# Antibody substitutions against KhpA

The target is the RNA-binding protein KhpA from Chloroflexota: MKDLVAFLVESLVEHPDEVVVTEVRDRATTVVELAVAAPDMGRIIGKGGRVIDSIRTLIQVRAAKEGRRVELELLEADEMR

The starting antibody Fv, numbered sequentially along each chain: VH: EVQLQQSGPELVKPGASVKMSCKASGYTFTTFVMHWVKQKPGQGLEWIGYIIPKTGETKYNEKFKGKATLTSDKSSSTAYMELSSLTSEDSAVYYCARDWTFKYWGQGTLVTVSA VL: DIVMTQSPATLSVTPGDRVSLSCRASQSVSEILHWYRQKSHESPRLLIKYASRSVSGIPSRFSGSGSGSDFTLSINSVEPEDVGVYYCQNIFDEPLTFGSGTKLEIK

Folding the sequences together gives this model.
């Protein structure tokens, strides 16, 4: 999951070197944590949330093929430590 | 500790302009966007817009285009908002707030427009 | 513009009560919504981010739920310090509109 999210997000943002994606498993649920540079966060959640919703939809479809659930969580820069 | 310190209250006449400040400390100023929010006395909150200090880029609520101008100064870690052509409808407390979770807020700047 | 409708407008409670505050969006905001409490003469304070996520330093009695257009802030045991106005905010689409607020009072 994290490699797919990283690929999509890094292709869309102005600061791909600041993209951090981590994956945490809890039973049948996978939580993908995403952090981007603050200016890029507006690009991810702005414009009617189309970017973040599209990413969420894609990973949910992939997780369903594997019989799993996935959640996508947005982190701020200071939440990573 | 993260702090947003706003400039003091302003008493101004209709038709004038006012420029207020929001000085950031306790973090790297250029890492986060800065939002501005209006609150008329006894009323709710209105989002004005944001500035990206790293690049100077801004985004405005259409309602405030032509009324508010957002700028920043990286060297002093300070964001600014200027309000032009003041009317009584501009009398309010104005807040700055950091980034997309709005966790950190300034204490507010009271603007009173009085003839 | 996305209209955020909060109800009730005013809520009078006794300390220890469990309360629920409603926020309804005029169109889906996914889960991209924050909740705040504003005490008299203070700036707003973030209580819950992204509809249901906890915020460091906020008492665990505050919780959030919902997705899409219907959201709830719950306080499982109201304390006297919880007096204030509660706002929800759309972060999903510009302008980033706030709800009209729910005023919480102690009887």
């Amino acid at each position: 999951m994290k490699d797919l999210v990283a690929f999509l997000v890094e292709s869309l943002v102005e600061h791909p070197d600041e993209v951090v994606v981590t994956e945490v498993r809890d039973r049948a649920t996978t939580v993908v944590e995403l952090a981007v540079a603050a200016p890029d966060m507006g690009r991810i959640i702005g414009k009617g949330g189309r970017v973040i919703d599209s990413i969420r939809t894609l990973i949910q479809v992939r997780a369903a093929k594997e019989g799993r659930r996935v959640e996508l969580e947005l982190l701020e820069a200071d939440e990573m430590r | 500790e993260v702090q947003l310190q706003q400039s003091g209250p302003e008493l101004v006449k209709p038709g004038a302009s006012v420029k207020m400040s929001c000085k950031a400390s306790g973090y790297t100023f250029t890492t986060f966007v800065m939002h501005w929010v209006k609150q008329k006395p006894g009323q709710g909150l209105e989002w004005i817009g944001y500035i990206i200090p790293k690049t100077g880029e801004t985004k405005y609520n259409e309602k405030f285009k032509g009324k508010a101008t957002l700028t920043s100064d990286k060297s002093s870690s300070t964001a600014y908002m200027e309000l032009s052509s003041l009317t009584s409808e501009d009398s309010a407390v104005y807040y700055c707030a950091r980034d997309w979770t709005f966790k950190y807020w300034g204490q507010g700047t009271l603007v009173t427009v009085s003839a | 513009d996305i209209v955020m409708t909060q109800s009730p407008a005013t809520l009078s409670v006794t300390p220890g009560d469990r309360v629920s505050l409603s926020c309804r969006a005029s169109q889906s905001v996914s889960e991209i919504l924050h909740w705040y409490r504003q005490k008299s003469h203070e700036s707003p304070r973030l209580l819950i981010k992204y509809a249901s996520r906890s915020v460091s330093g906020i008492p665990s009695r505050f919780s959030g739920s919902g997705s899409g257009s219907d959201f709830t802030l719950s306080i499982n045991s109201v304390e006297p310090e919880d007096v204030g106005v509660y706002y929800c905010q759309n972060i999903f689409d510009e302008p980033l509109t706030f709800g009209s607020g729910t005023k919480l009072e102690i009887k």

All structures and binding effects here are predictions drawn from computer-modelled interfaces, not measurements.

## Trial 1

Is light-chain Tyr50 to Lys, in CDR-L2, a favourable change?

No, predicted binding is weaker. The tyrosine rests against target Leu74, while the lysine variant cannot be placed reliably on the target. A charged side chain probably makes a poor partner for leucine. The starting design remains the current lead.

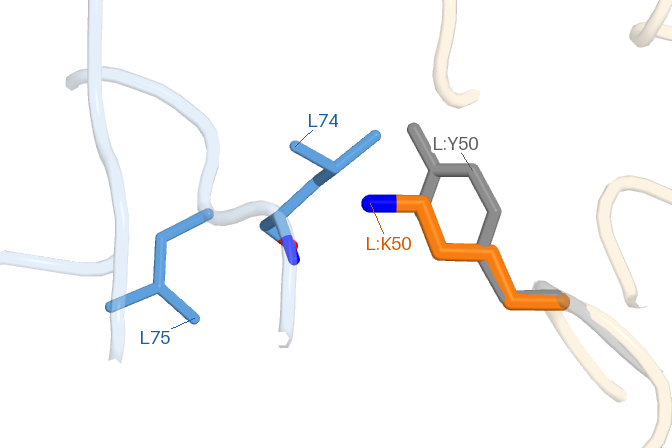
Light-chain Tyr50 (gray) to Lys (orange), overlaid on the earlier pose, with target Leu74 and Leu75 (blue). Only one of the repeated predictions is pictured each time, with dashes for its possible hydrogen bonds; only those that persist from model to model count as bonds in the text.

## Trial 2

What would you expect from heavy-chain Asp99 to Gly, in CDR-H3?

Expect stronger binding. The aspartate sits near target Glu76, which glycine only grazes, so the substitution probably relieves repulsion between negative charges. Target Glu76 loses a hydrogen bond to heavy-chain Thr101 but gains one to the backbone of heavy-chain Trp100, along with packing from heavy-chain Phe32. Light-chain Arg53 switches its salt bridge from target Glu73 to Glu71. This becomes the current lead.

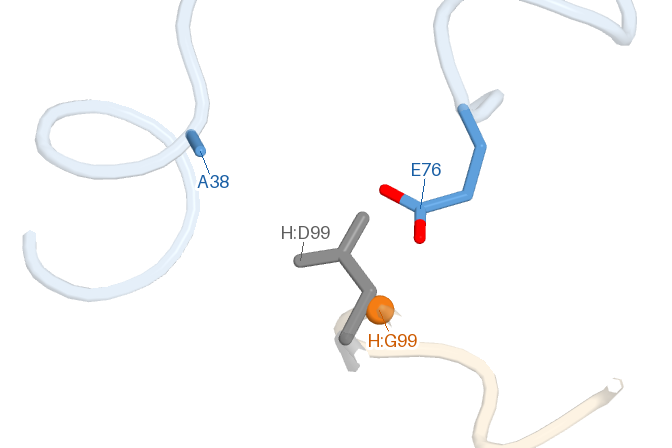
Heavy-chain Asp99 to Gly, with target Ala38 and Glu76.

## Trial 3

What's the binding verdict on light-chain Arg53 to Ile, in CDR-L2?

Unfavourable: predicted binding weakens. Isoleucine lies against target Glu73 but gives up arginine's salt bridge to target Glu71. This acidic stretch seems to prefer a positive, polar partner, and arginine stays.

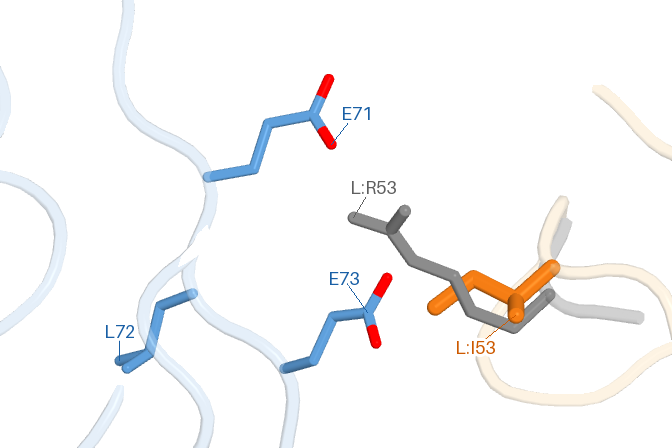
Light-chain Arg53 to Ile, with target Glu71, Leu72 and Glu73.

## Trial 4

Could you say whether heavy-chain Gly99 to Arg is favourable?

No, it is predicted to bind far more weakly, and glycine stays. A positive charge near target Glu76 might look attractive, yet no dependable complex emerges. Since glycine outperforms both aspartate and arginine, small size or backbone flexibility may matter more here than charge pairing.

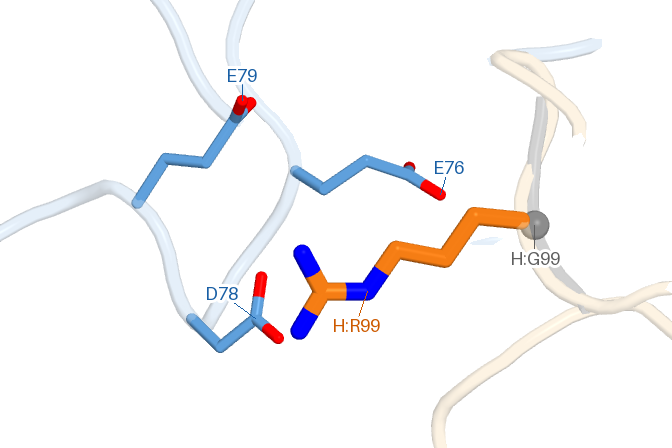
Heavy-chain Gly99 to Arg, overlaid on the earlier pose, with target Glu76, Asp78 and Glu79.

## Trial 5

What would you expect if heavy-chain Trp100 to Arg were applied in CDR-H3?

Expect much weaker binding. Tryptophan covers target Met41, Gly42 and Ile45 and hydrogen-bonds to target Glu76 and the backbone of target Ala38. The arginine variant has no convincing placement, plausibly because a charged group suits this nonpolar patch poorly. Tryptophan is kept.

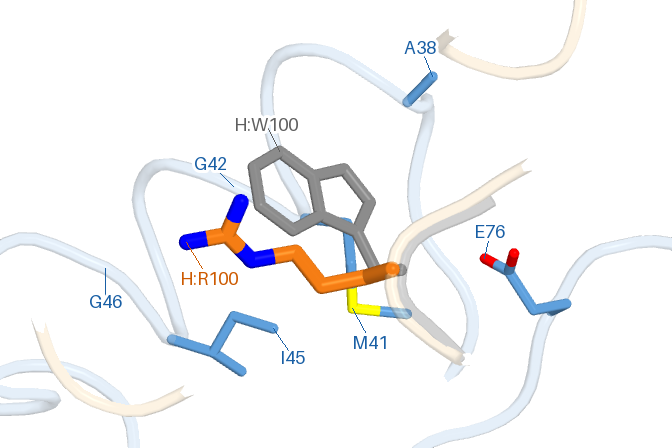
Heavy-chain Trp100 to Arg, overlaid on the earlier pose, with target Ala38, Met41, Ile45 and Glu76.

## Trial 6

What's the verdict on heavy-chain Glu57 to Phe, in CDR-H2?

Unfavourable: computed binding is far weaker, so glutamate stays. It only brushes target Arg43, and the variant's bound arrangement is uncertain. So slight a contact does not explain so large a loss.

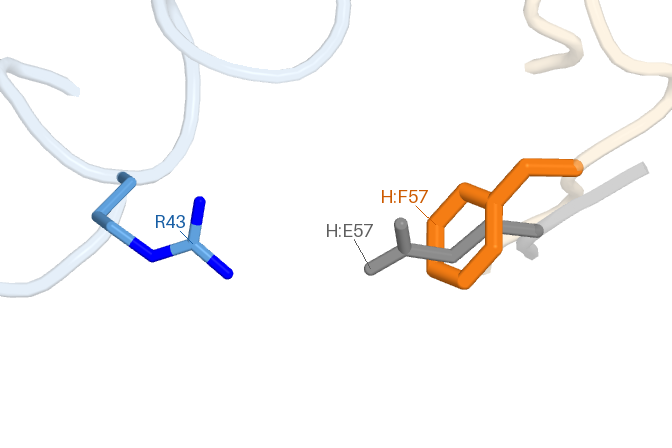
Heavy-chain Glu57 to Phe, with target Arg43.

## Trial 7

Is it favourable to combine heavy-chain Lys54 to Thr (CDR-H2), light-chain Arg53 to Tyr and light-chain Phe92 to Asn (CDR-L3)?

No, predicted binding falls sharply, and none is kept. The lysine and arginine supply salt bridges to target Glu18 and Glu71 respectively, while the phenylalanine lies on target Gly48 and Gly49. The variant yields no trustworthy complex, and the blame cannot be divided among the substitutions.

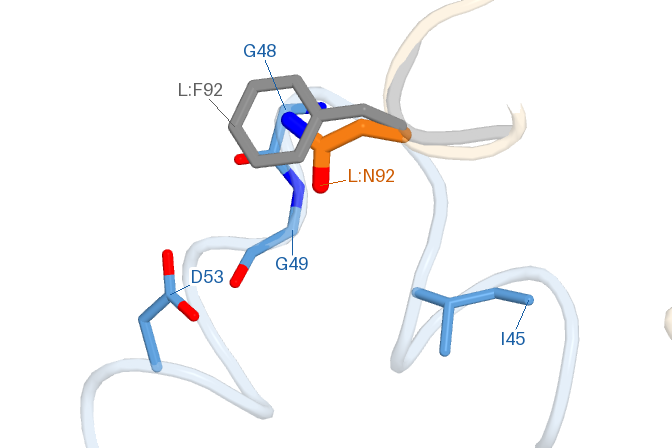
Light-chain Phe92 to Asn, overlaid on the earlier pose, with target Ile45, Gly48, Gly49 and Asp53.

## Trial 8

What would you expect from light-chain Tyr50 to Leu?

Expect much weaker binding. Leucine still meets target Leu74, but the backbone hydrogen bond between light-chain Phe92 and target Gly48 disappears. With lysine also unfavourable, this position appears to need tyrosine's ring or hydroxyl, beyond simple hydrophobicity. Tyrosine stays.

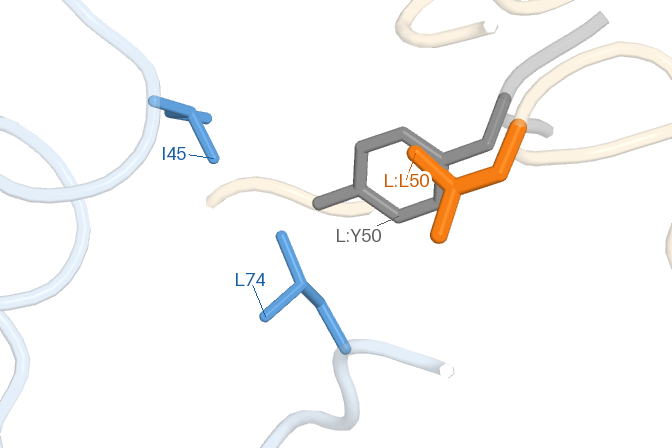
Light-chain Tyr50 to Leu, with target Ile45 and Leu74.

## Trial 9

What's the binding verdict on light-chain Arg53 to Lys?

Indifferent: no real change is predicted. Lysine preserves the salt bridge to target Glu71, suggesting that either positive residue serves. Light-chain Phe92 loses its backbone hydrogen bond to target Gly48 here too, at no evident cost. The current lead keeps arginine.

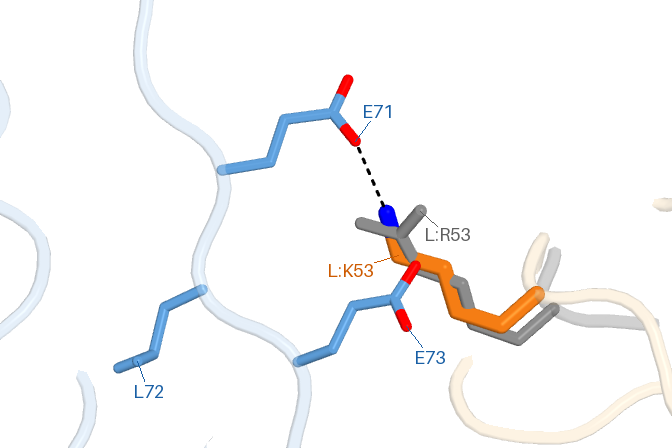
Light-chain Arg53 to Lys, with target Glu71, Leu72 and Glu73.

## Trial 10

Are heavy-chain Ile52 to Leu (CDR-H2), heavy-chain Gly99 to Arg and light-chain Phe92 to Tyr favourable together?

No, modelled binding is far weaker, and all are discarded. The original residues touch target Pro39, Glu76 (faintly) and the Gly48 loop respectively, but their replacements cannot be located with confidence. Heavy-chain Arg99, already very harmful alone, could account for the loss.

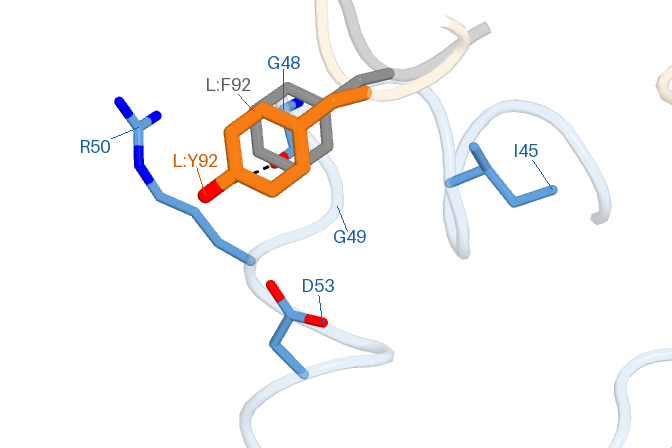
Light-chain Phe92 to Tyr, with target Ile45, Gly48, Gly49, Arg50 and Asp53.

## Trial 11

What would you expect from the heavy-chain substitutions Val33 to Tyr (CDR-H1), Glu57 to Asp and Trp100 to Tyr together?

Expect much weaker binding. The valine and glutamate only skim target Ala38 and Arg43, whereas the tryptophan spans the patch around target Met41. No reliable bound structure emerges to show which change matters most. The current lead stands.

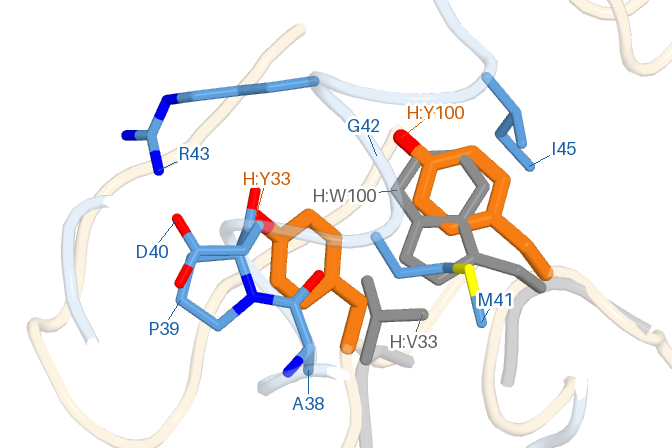
Heavy-chain Trp100 to Tyr and Val33 to Tyr, overlaid on the earlier pose, with target Ala38 through Arg43 and Ile45.

## Trial 12

What's the verdict on light-chain Ile32 to Tyr, in CDR-L1?

Unfavourable: weaker binding is predicted. Isoleucine sits against target Ile45; tyrosine instead reaches target Ile52 and hydrogen-bonds to target Arg56. Meanwhile, heavy-chain Trp100 and light-chain Phe92 lose their hydrogen bonds to the target backbone at Ala38 and Gly48. The larger ring may disturb the surrounding fit, and isoleucine stays.

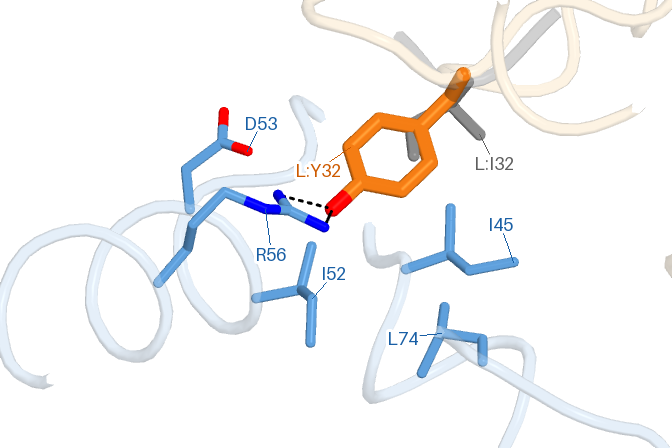
Light-chain Ile32 to Tyr, with target Ile45, Ile52 and Arg56.

## Trial 13

Could you say whether heavy-chain Trp100 to Tyr is favourable alone?

No, predicted binding is far weaker. Tyrosine retains contact with target Met41, Ile45 and Glu76, but loses the packing against target Gly42 and the hydrogen bond to the backbone of target Ala38. Tryptophan stays, its broad ring and NH donor apparently hard to replace.

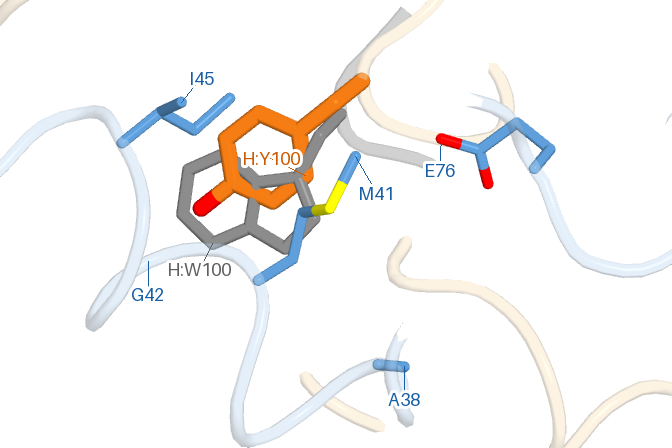
Heavy-chain Trp100 to Tyr, with target Ala38, Met41, Gly42, Ile45 and Glu76.

## Trial 14

What would you expect from heavy-chain Phe32 to Tyr, in CDR-H1?

Expect weaker binding. Phenylalanine lies along target Glu76, Ala77 and Asp78. Tyrosine adds a hydrogen bond to the backbone of target Asp78 but packs only against Glu76. Accommodating the hydroxyl seems to cost more than the bond returns, so phenylalanine remains.

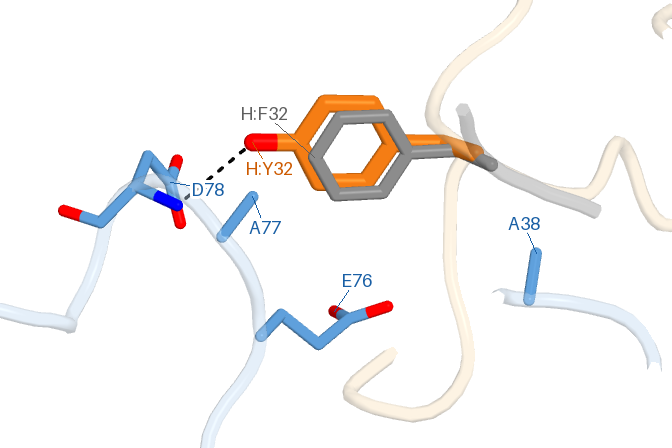
Heavy-chain Phe32 to Tyr, with target Ala38, Glu76, Ala77 and Asp78.

## Trial 15

What's the binding verdict on heavy-chain Arg98 to Tyr, in CDR-H3?

Unfavourable: computed binding weakens. Arginine forms a salt bridge with target Asp78, while tyrosine finds no lasting partner. Light-chain Asp93 also loses its packing against target Lys47 and its hydrogen bond to target Gly48. The missing charge pair is the likeliest cause, and arginine is kept.

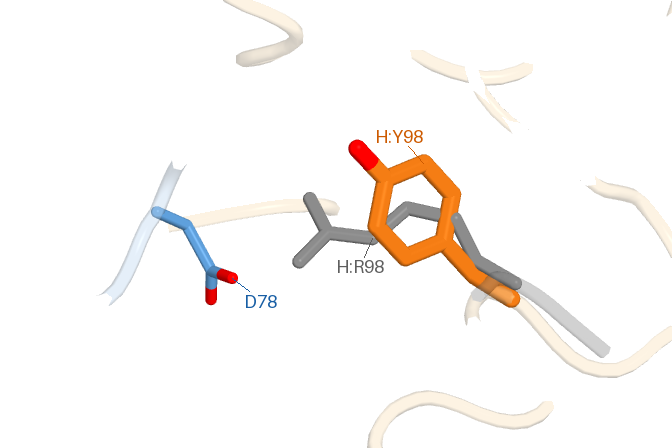
Heavy-chain Arg98 to Tyr, with target Asp78.

## Trial 16

Is light-chain Phe92 to Leu a favourable change?

Yes, predicted binding is stronger. Leucine keeps the packing against target Gly48 and Gly49, though not the backbone hydrogen bond. Heavy-chain Ile52 gains contact with target Ala38, while light-chain Asp93 stops packing against target Lys47 and Gly48. A smaller side chain may settle more easily on this loop, although these mixed changes offer no clear explanation. This becomes the current lead.

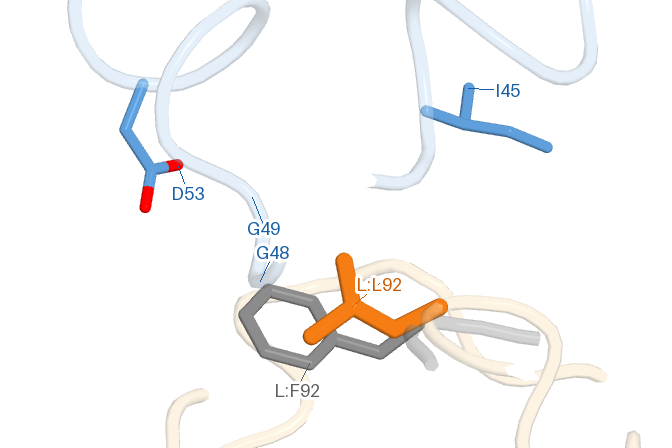
Light-chain Phe92 to Leu, with target Ile45, Gly48, Gly49 and Asp53.

## Trial 17

What would you expect from heavy-chain Thr31 to Val (CDR-H1), heavy-chain Lys54 to Arg and light-chain Leu92 to Thr together?

Expect stronger binding. Valine, like its predecessor, only grazes target Ala38 and Ala77, and arginine maintains the salt bridge to target Glu18. The new threonine touches target Ile45 and Gly48 in place of Gly48 and Gly49, and light-chain Asp93 regains target Lys47. No single substitution can take the credit, and all enter the current lead.

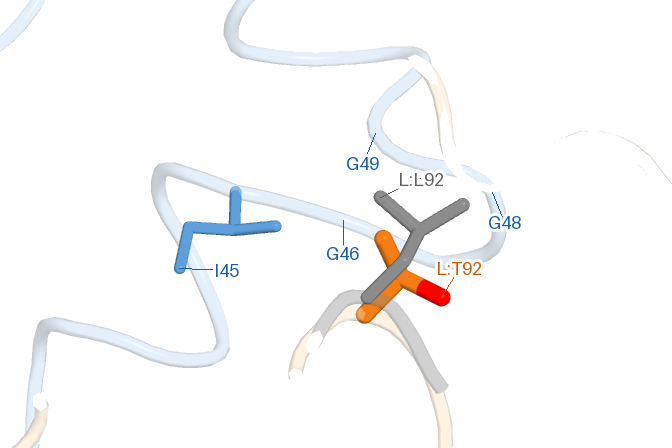
Light-chain Leu92 to Thr, with target Ile45, Gly46, Gly48 and Gly49.

## Trial 18

What's the verdict on heavy-chain Val31 to Met?

Indifferent: predicted binding is about the same. Both side chains scarcely reach target Ala38 and Ala77, so the extra length seems to add nothing. Valine stays.

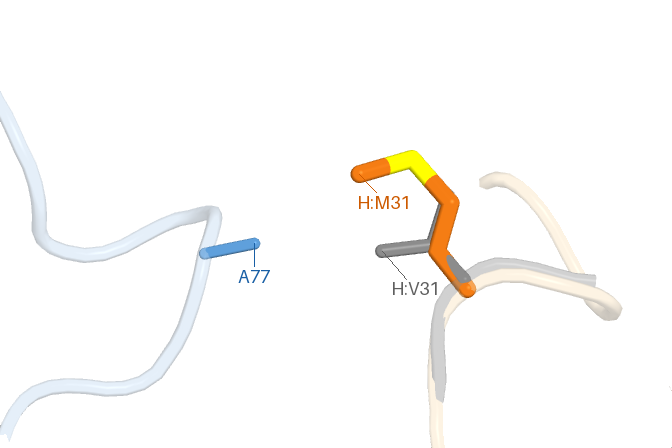
Heavy-chain Val31 to Met, with target Ala77.

## What this target wants

The best design comes from trial 17 and is predicted to bind far better than the start, with a confidently modelled interface. It carries heavy-chain Thr31 to Val, Lys54 to Arg and Asp99 to Gly, plus light-chain Phe92 to Thr.

Its sequence: VH: EVQLQQSGPELVKPGASVKMSCKASGYTFTVFVMHWVKQKPGQGLEWIGYIIPRTGETKYNEKFKGKATLTSDKSSSTAYMELSSLTSEDSAVYYCARGWTFKYWGQGTLVTVSA VL: DIVMTQSPATLSVTPGDRVSLSCRASQSVSEILHWYRQKSHESPRLLIKYASRSVSGIPSRFSGSGSGSDFTLSINSVEPEDVGVYYCQNITDEPLTFGSGTKLEIK

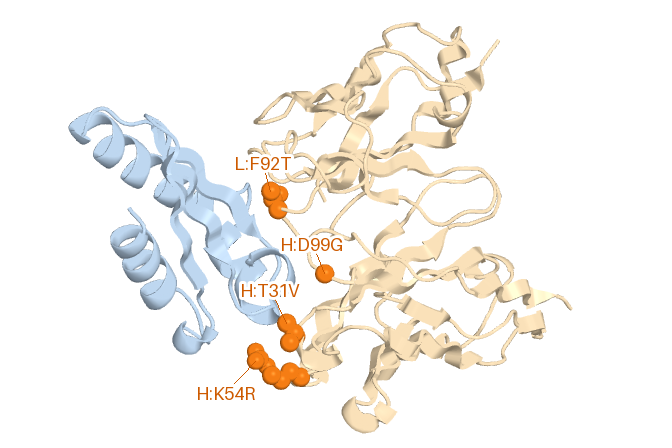
The final complex, with the target pale blue, the binder pale orange and the side chains changed from the start as orange spheres.

The predictions favour particular aromatic residues: heavy-chain Trp100 by target Ala38 and Met41, heavy-chain Phe32 along target Glu76 to Asp78, and light-chain Tyr50 on target Leu74. Smaller side chains are preferred around target Ile45 and Gly48, namely light-chain Ile32 and, at light-chain position 92, leucine or threonine (the latter tried only in combination).

They also favour positive residues facing the target's acids: heavy-chain Arg98 at target Asp78, and arginine or lysine at light-chain position 53, although in the final model that arginine contacts target Leu72 and Glu73 without a salt bridge and lies near target Arg56. Heavy-chain Arg54 and light-chain Lys49 pair with target Glu18 and Glu79, but neither is tested alone.

The predictions argue against aspartate or arginine in place of heavy-chain Gly99, against phenylalanine at heavy-chain position 57, and against even conservative-looking replacements of the key aromatic residues.